The target was a bacterial DUF86 domain-containing protein.

Target sequence: MTAFDRMLLAEKVAAVERHLSRVESRLPGEPAQFTPGTDSSDAVILHLWQAVQIVIDLALAACIHFKLGTPASYAEAFRLLADDGKLEKELAERLVLAAGFRNAVAHAYERLDMERVYRAARNGPADLRAFLGALAGKVRS

Starting minibinder sequence: SEAVFNALEQKVRNGLEAFVRGEKVSAEAHKRLLATIREELKEAKAEIKRKGHATFLDIKIRDALQMLTRVASSMLKRIEAREAQ

The two are predicted to dock like this:
């Protein structure tokens, strides 16, 4: 229960769910409607980026909690958890891709591949929620 | 600081959501917010340079402020375009 306690976890889970709700409510039904520099596309990107960052923060904290060492990268954090049986391996690799997307947004916002962003916004929430569910189950046990 | 980032993120997010709802958003207020975000980004970069290394927290704060700078800048362009009409 240490610094990775149930109250902090519950707060972070709620924050991710709020961001994902905004992503889902603001994402247009057609990829062609998802163009750069609009109110809806900025909102989707902001909320998705925040959700992914919280999941990364939780992965880093989980590595410490389960005594898996200090990961050298976001990707290693997810892979250490999978190697320890805390995440399914295929889910961990999709979360590694989410970390790559998060870096691309941070460093190349003006040049984002909007089709890739749309796919991340459409499909990513399920993976982020799966991470939260897996982590909550493993911290409890 | 993570607390400063959270306060700035909330202001950007609230402004964006108000703008999506069609509420009037002051270009002057938004310019001040953007200037604050830019100053915090400058300080976050300077802190990393002073330390000579970056922790995960340092990277998180810097990248988040960079993302907020770009989102707020994108919003400002639209606010100014609407006011010019």

All structures and outcomes here were computed, so each verdict describes a predicted interface that no experiment has tested.

## Mutant 1: position 75

With aspartate in place of the binder's Met75, the design was far inferior to the starting template by the score. This helix 3 methionine had only grazed the target's Asp42. The mutant could not be placed reliably, perhaps because two neighbouring carboxylates repel each other.

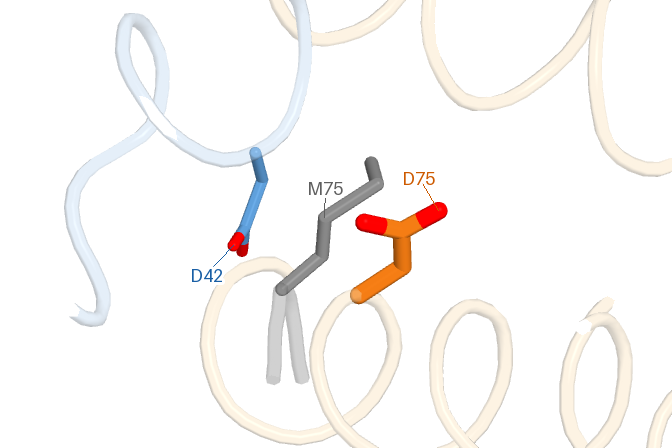
Aspartate (orange) in place of Met75 (gray), with the target's Asp42 in blue. In every panel, a dashed line is a polar contact in that particular model; only those that persist from model to model count as bonds in the text.

## Mutant 2: position 17

Isoleucine in place of Glu17 came out far behind in the prediction. From helix 1, the glutamate had formed salt bridges with the target's Arg22 and Arg26 and a hydrogen bond to its His47. A hydrocarbon side chain can do neither, which probably explains why no dependable complex emerged.

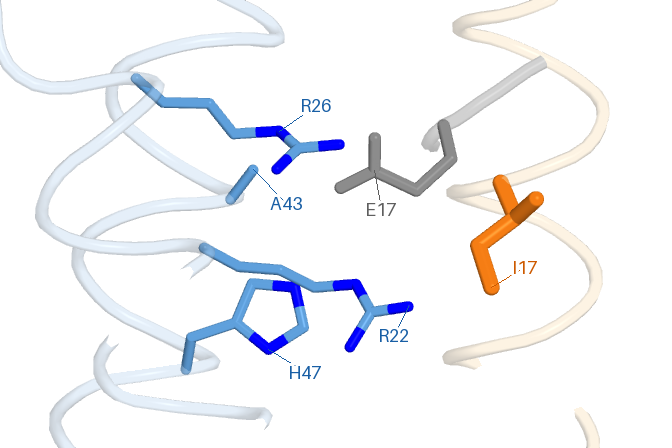
Isoleucine in place of Glu17, with target residues Arg22, Arg26 and His47.

## Mutant 3: positions 13 and 63

Proline in place of Arg13, together with tryptophan in place of Asp63, was greatly inferior by the score. Arg13 had rested against the target's His47, while Asp63 had touched its Ala106 and paired with its Arg102. The mutant's position was uncertain. Proline may have distorted helix 1, and tryptophan cannot form a salt bridge, so either could have been responsible.

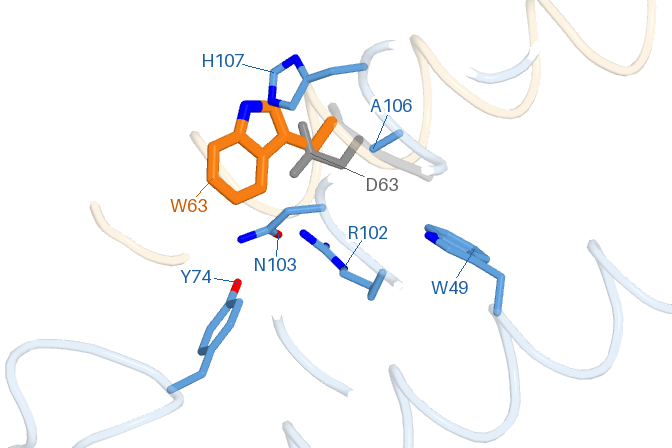
Tryptophan in place of Asp63, with target residues including Trp49, Arg102 and Ala106.

## Mutant 4: position 60

The prediction put aspartate in place of Lys60 far behind the template. The lysine had lain against the target's Gln53 and formed a salt bridge with its Asp57. Reversing the charge presumably turned attraction into repulsion, though there was no trustworthy model to inspect.

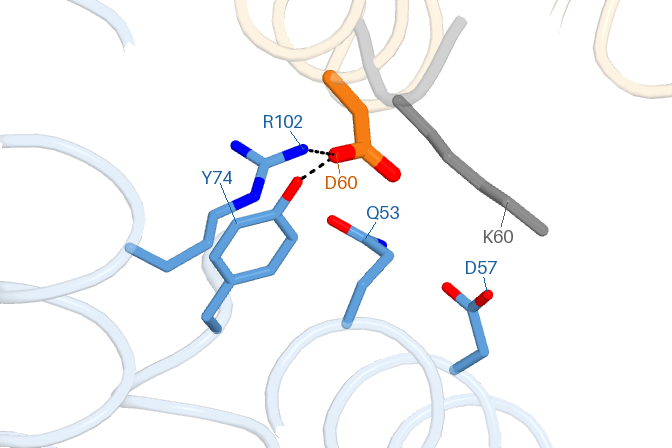
Aspartate in place of Lys60, with target residues Gln53, Asp57 and Arg102.

## Mutant 5: position 5

Asparagine in place of Phe5 was far inferior by the score. The ring had merely brushed the target's Gln50, and the mutant gave no reliable arrangement, so the contacts did not explain a loss this large.

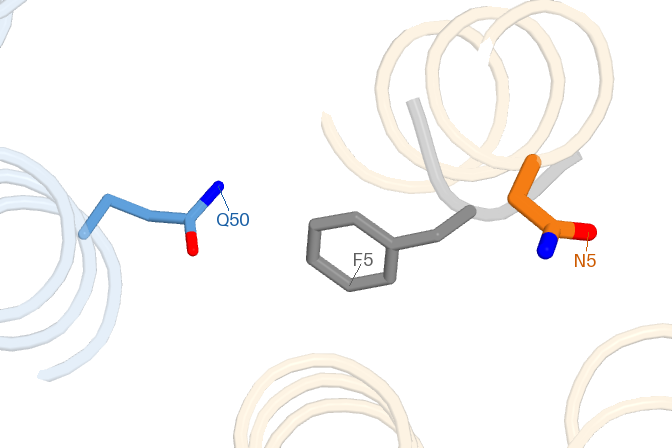
Asparagine in place of Phe5, laid onto the template's pose, with the target's Gln50.

## Mutant 6: positions 56 and 70

A mutant carrying isoleucine in place of Phe56 and valine in place of Arg70 came out far behind. Phe56 had nestled among the target's Leu60, Pro71, Ser73 and Tyr74. Arg70 had reached target residues His107, Tyr109 and Glu110 through a backbone hydrogen bond, packing and a salt bridge, respectively. The new contacts were unclear. Both replacements are short, beta-branched and less favorable in a helix, but their effects could not be separated.

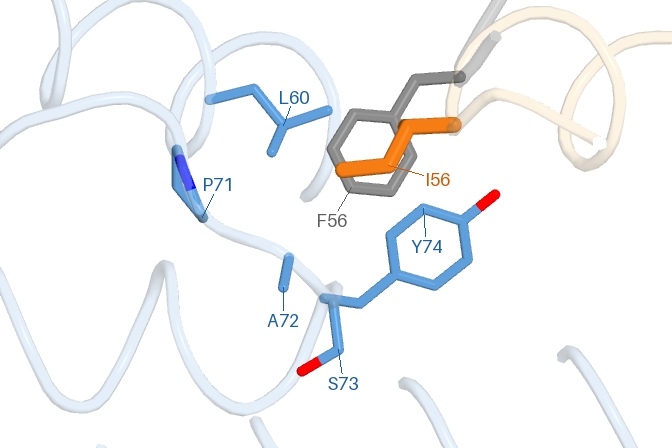
Isoleucine in place of Phe56, with target residues Leu60 and Pro71 to Tyr74.

## Mutant 7: positions 17 and 78

Tryptophan in place of Glu17, combined with lysine in place of Arg78, was inferior by a wide margin. Glu17 had paired with the target's Arg22 and Arg26, while Arg78 had bridged its Asp39 and Asp42 and bonded to its Gly37 backbone. No convincing complex was found. Tryptophan lacks the charge, and lysine has fewer hydrogen-bond donors than arginine, so both may have contributed.

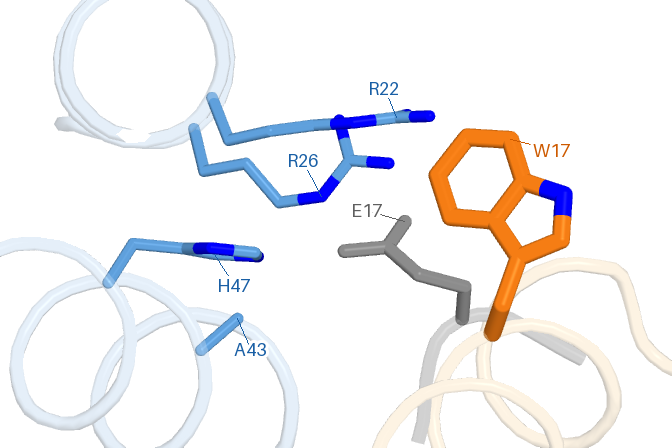
Tryptophan in place of Glu17, laid onto the template's pose, with target residues Arg22, Arg26 and His47.

## Mutant 8: position 9

Glutamine in place of Glu9 was superior by the score. The glutamate on helix 1 had simply leaned on the target's Gln50, whereas glutamine hydrogen-bonded to it, as the binder's Arg13 now did too. An amide can donate as well as accept hydrogen bonds, which likely suited this neutral partner. The mutant became the template.

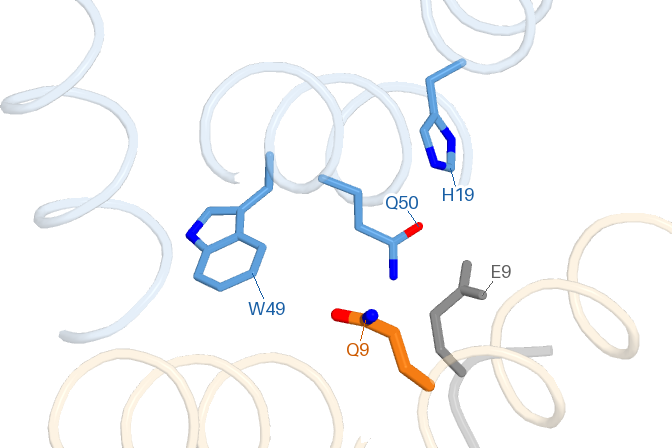
Glutamine in place of Glu9, with target residues His19, Trp49 and Gln50.

## Mutant 9: position 56

Aspartate in place of Phe56 came out far behind in the prediction. The ring had covered the target's Leu60 and its stretch from Pro71 to Tyr74. The mutant's placement was doubtful, plausibly because a small, charged group gains little from shedding water against a largely nonpolar patch.

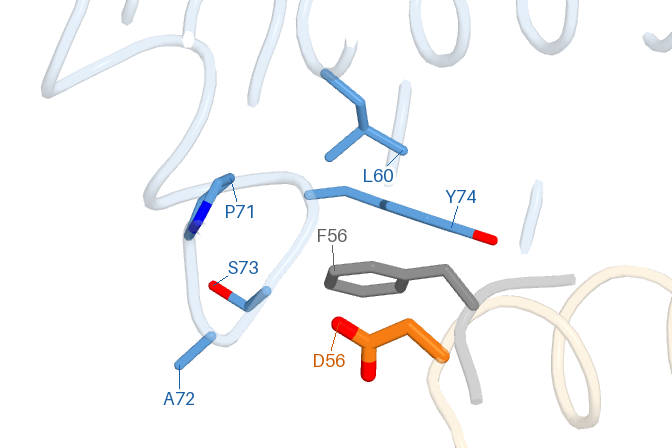
Aspartate in place of Phe56, laid onto the template's pose, with target residues Leu60 and Pro71 to Tyr74.

## Mutant 10: positions 13 and 60

Together, leucine in place of Arg13 and isoleucine in place of Lys60 were far inferior by the score. Leu13 touched the target's Leu46 and His47 but lacked arginine's hydrogen bond to its Gln50 and contact with its His19. Ile60 gave up the salt bridge to the target's Asp57 and made only glancing contacts. Lost polar interactions at either site could have caused the decline.

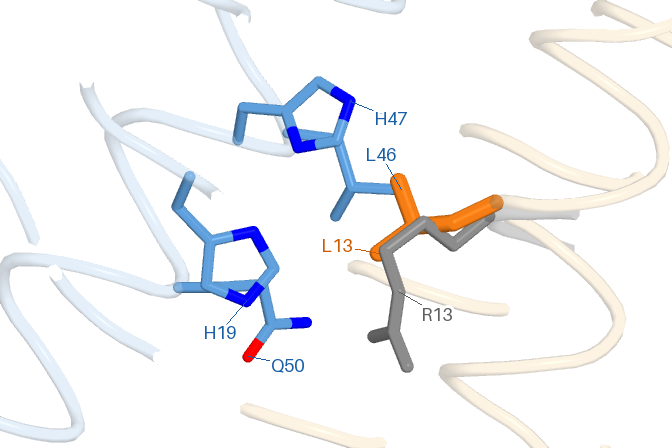
Leucine in place of Arg13, with target residues His19, Leu46, His47 and Gln50.

## Mutant 11: position 60

Glutamine in place of Lys60 came out ahead and became the template. The salt bridge to the target's Asp57 disappeared, leaving light contacts with that residue and its neighbours Gln53, Ile56 and Arg102. Elsewhere, binder Asp63 gained contact with target Trp49, while binder Glu17 lost its pairing with target Arg26. These mixed shifts did not clearly explain the gain, but position 60 evidently needed no positive charge.

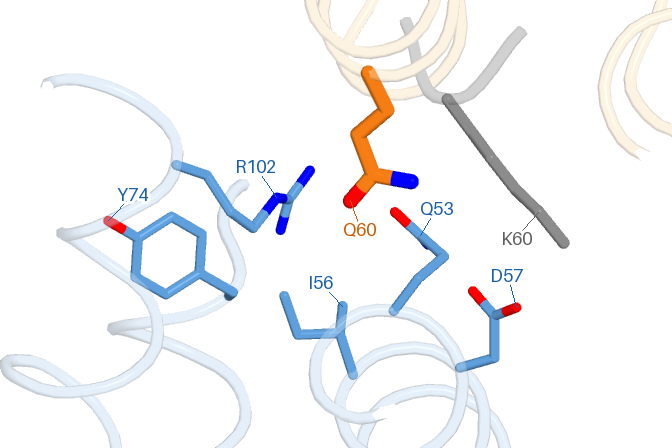
Glutamine in place of Lys60, with target residues Gln53, Ile56, Asp57 and Arg102.

## Mutant 12: positions 64 and 70

With valine in place of Ala64 and phenylalanine in place of Arg70, the design fell far behind in the prediction. Valine met the target's Trp49, as alanine had. Arg70 in this template had hydrogen-bonded to the target backbone at Val105 and Ala108, whereas phenylalanine only lay against the target's Tyr109. Either the missing bonds or extra bulk at position 64 might have been the cause.

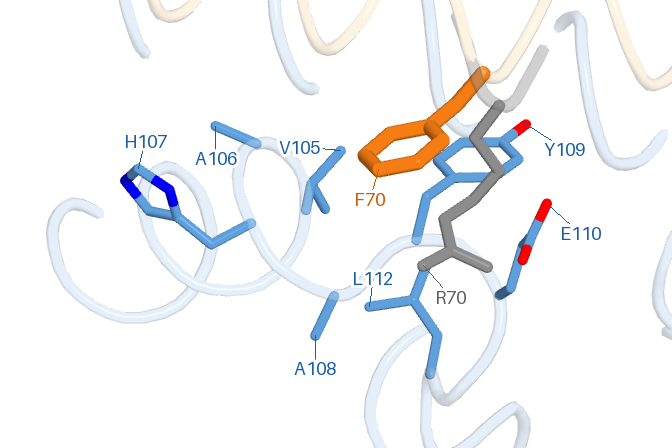
Phenylalanine in place of Arg70, with target residues Val105 to Glu110 and Leu112.

## Mutant 13: positions 9 and 70

Methionine in place of both Gln9 and Arg70 was greatly inferior by the score. Met9 kept glutamine's contact with the target's Gln50 and also reached its Leu46 and Trp49. Met70 traded backbone hydrogen bonds for contact with target Tyr109, and binder Phe56 slipped away from target Leu60 and Tyr74. The added nonpolar contact apparently did not offset the losses, though neither mutation was tested alone.

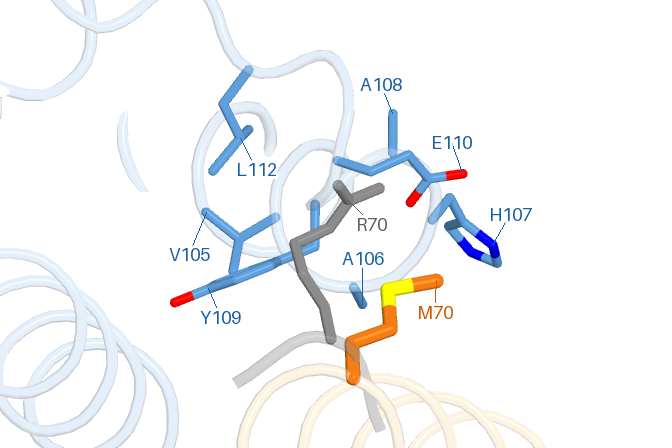
Methionine in place of Arg70, with target residues including Val105, Ala108 and Tyr109.

## Mutant 14: position 13

Valine in place of Arg13 came out far behind. Arginine had stretched to the target's His47, but valine touched its Leu46 instead. This single mutation suggested that position 13 favored a long, polar side chain, in keeping with the double mutants that carried proline or leucine there.

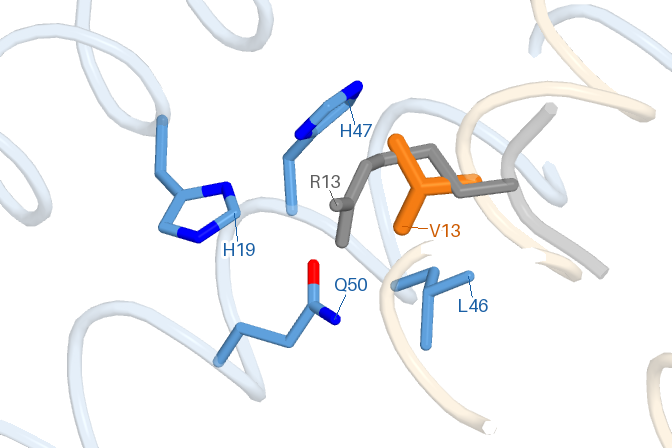
Valine in place of Arg13, with target residues His19, Leu46, His47 and Gln50.

## Mutant 15: position 63

By the score, phenylalanine in place of Asp63 was far inferior. The aspartate had sat against the target's Trp49 and Ala106 and hydrogen-bonded to its His107. As with the earlier mutant bearing tryptophan here, no credible complex resulted, suggesting that a bulky ring fitted this polar site poorly.

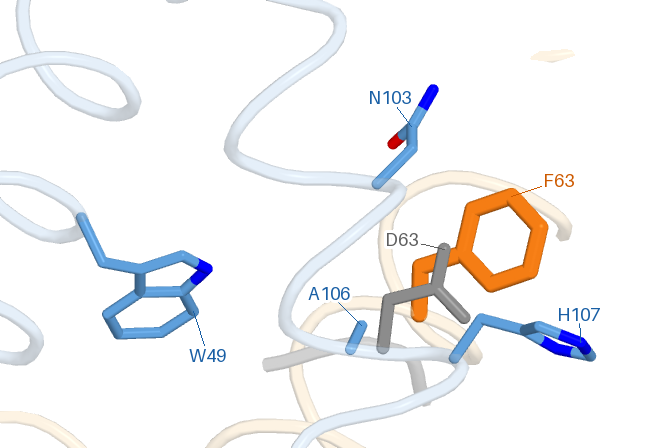
Phenylalanine in place of Asp63, with target residues Trp49, Asn103, Ala106 and His107.

## Mutant 16: position 19

Leucine in place of Phe19 was superior by the score and was carried forward. Both side chains touched the target's Asp39, so the local contact explained little. Nearby, binder residues Arg13, Leu16 and Glu17 regained interactions with target residues Gln50, Leu46 and Arg26, respectively, although a few other contacts lapsed. The smaller residue may have let helix 1 settle more comfortably.

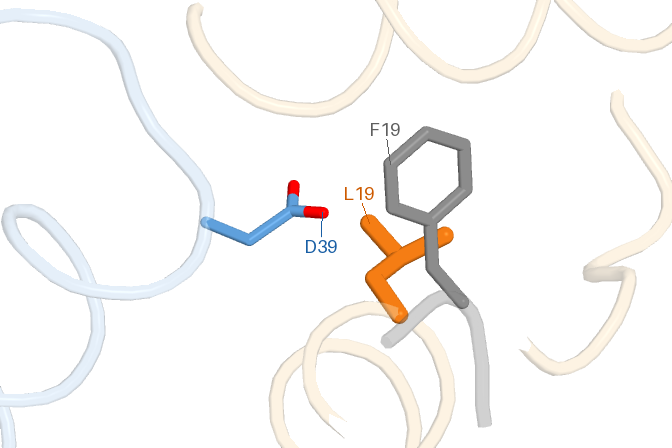
Leucine in place of Phe19, with the target's Asp39.

## Mutant 17: positions 67 and 70

Leucine in place of Met67, along with serine in place of Arg70, came out ahead, and both entered the template. Leu67 lost the target's Ile45 but kept its Leu46, Trp49, Val105 and Tyr109, a hydrophobic patch suited to leucine. Ser70 stayed against target Tyr109 and hydrogen-bonded to target Glu110, with which arginine had most recently formed a salt bridge. Each site kept its nonpolar or polar character, but neither mutation could be credited alone.

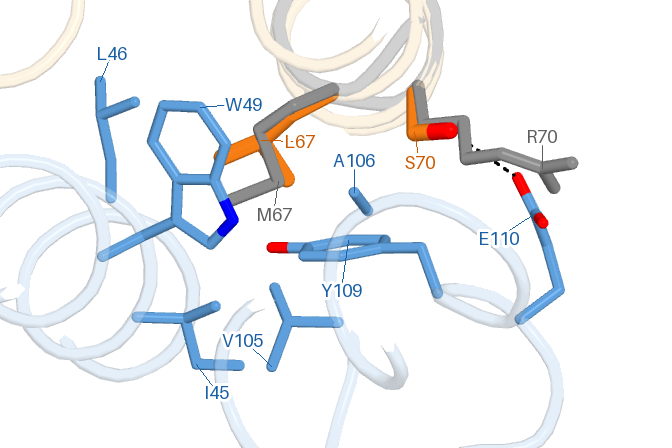
Leucine in place of Met67 and serine in place of Arg70, with target residues including Leu46, Trp49, Tyr109 and Glu110.

## Mutant 18: position 20

Serine in place of Val20 came out about level in the prediction, and the template was kept. Valine had pressed against the target's Arg26 and Asp39, which serine only skimmed. Close packing at this spot therefore seemed dispensable.

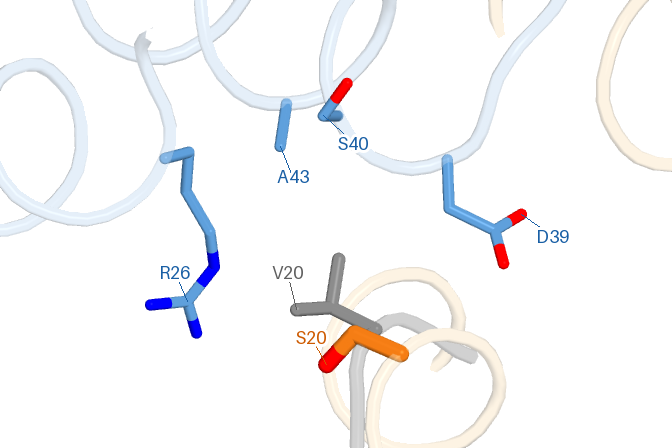
Serine in place of Val20, with target residues Arg26, Asp39, Ser40 and Ala43.

## Mutant 19: position 56

Leucine in place of Phe56 was roughly equal by the score, so phenylalanine stayed. Leucine retained the target's Leu60 and Ser73 and picked up its Ala72, while losing its Pro71 and Tyr74. Set beside the aspartate result, this suggested that hydrophobic bulk mattered more than aromaticity.

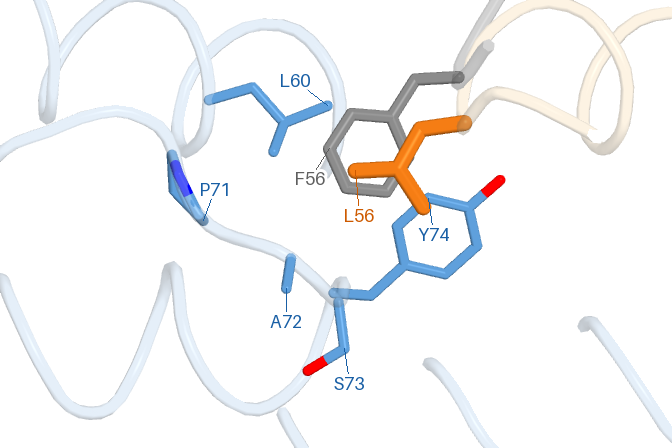
Leucine in place of Phe56, with target residues Leu60 and Pro71 to Tyr74.

## What the predictions favored

The best design overall was mutant 17, far superior to the start by the score. It carried glutamine in place of both Glu9 and Lys60, leucine in place of both Phe19 and Met67, and serine in place of Arg70.

Final sequence: SEAVFNALQQKVRNGLEALVRGEKVSAEAHKRLLATIREELKEAKAEIKRKGHATFLDIQIRDALQLLTSVASSMLKRIEAREAQ

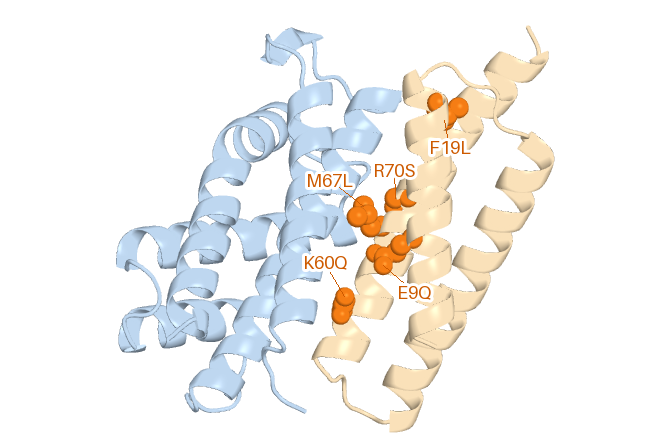
The final complex, with the target in pale blue, the binder in pale orange and the side chains that differ from the start as orange spheres.

The predictions favored a hydrophobic centre surrounded by matched polar groups, all presented by binder helices 1 and 3. In the centre, binder Leu16, Ala64, Leu67 and Val71 together covered target Leu46, Trp49, Val105 and Tyr109. A second patch, around target Leu60, called for a sizeable nonpolar residue at binder position 56, either phenylalanine or leucine.

On helix 1, the preferred residues were glutamine at 9 for the target's Gln50, arginine at 13 for its His47 and Gln50, and glutamate at 17 for its Arg22 and Arg26. Phenylalanine at 5 and leucine at 19 were favored for less obvious reasons, and position 20 accepted valine or serine. On helix 3, the predictions favored glutamine at 60 beside the target's Asp57, aspartate at 63 for its Arg102 and His107, and serine at 70, tested only with leucine at 67, for its Glu110. Binder Ser74, Arg78 and Arg82 met the target's acidic Asp39 and Asp42, although none was varied alone.

The choices to avoid, by these predictions, were aspartate at binder positions 56, 60 or 75, asparagine at 5, and hydrophobic replacements for the charged residues at 13, 17 and 63. Nonpolar residues at 70 also warranted caution, though they only ever appeared alongside a second mutation.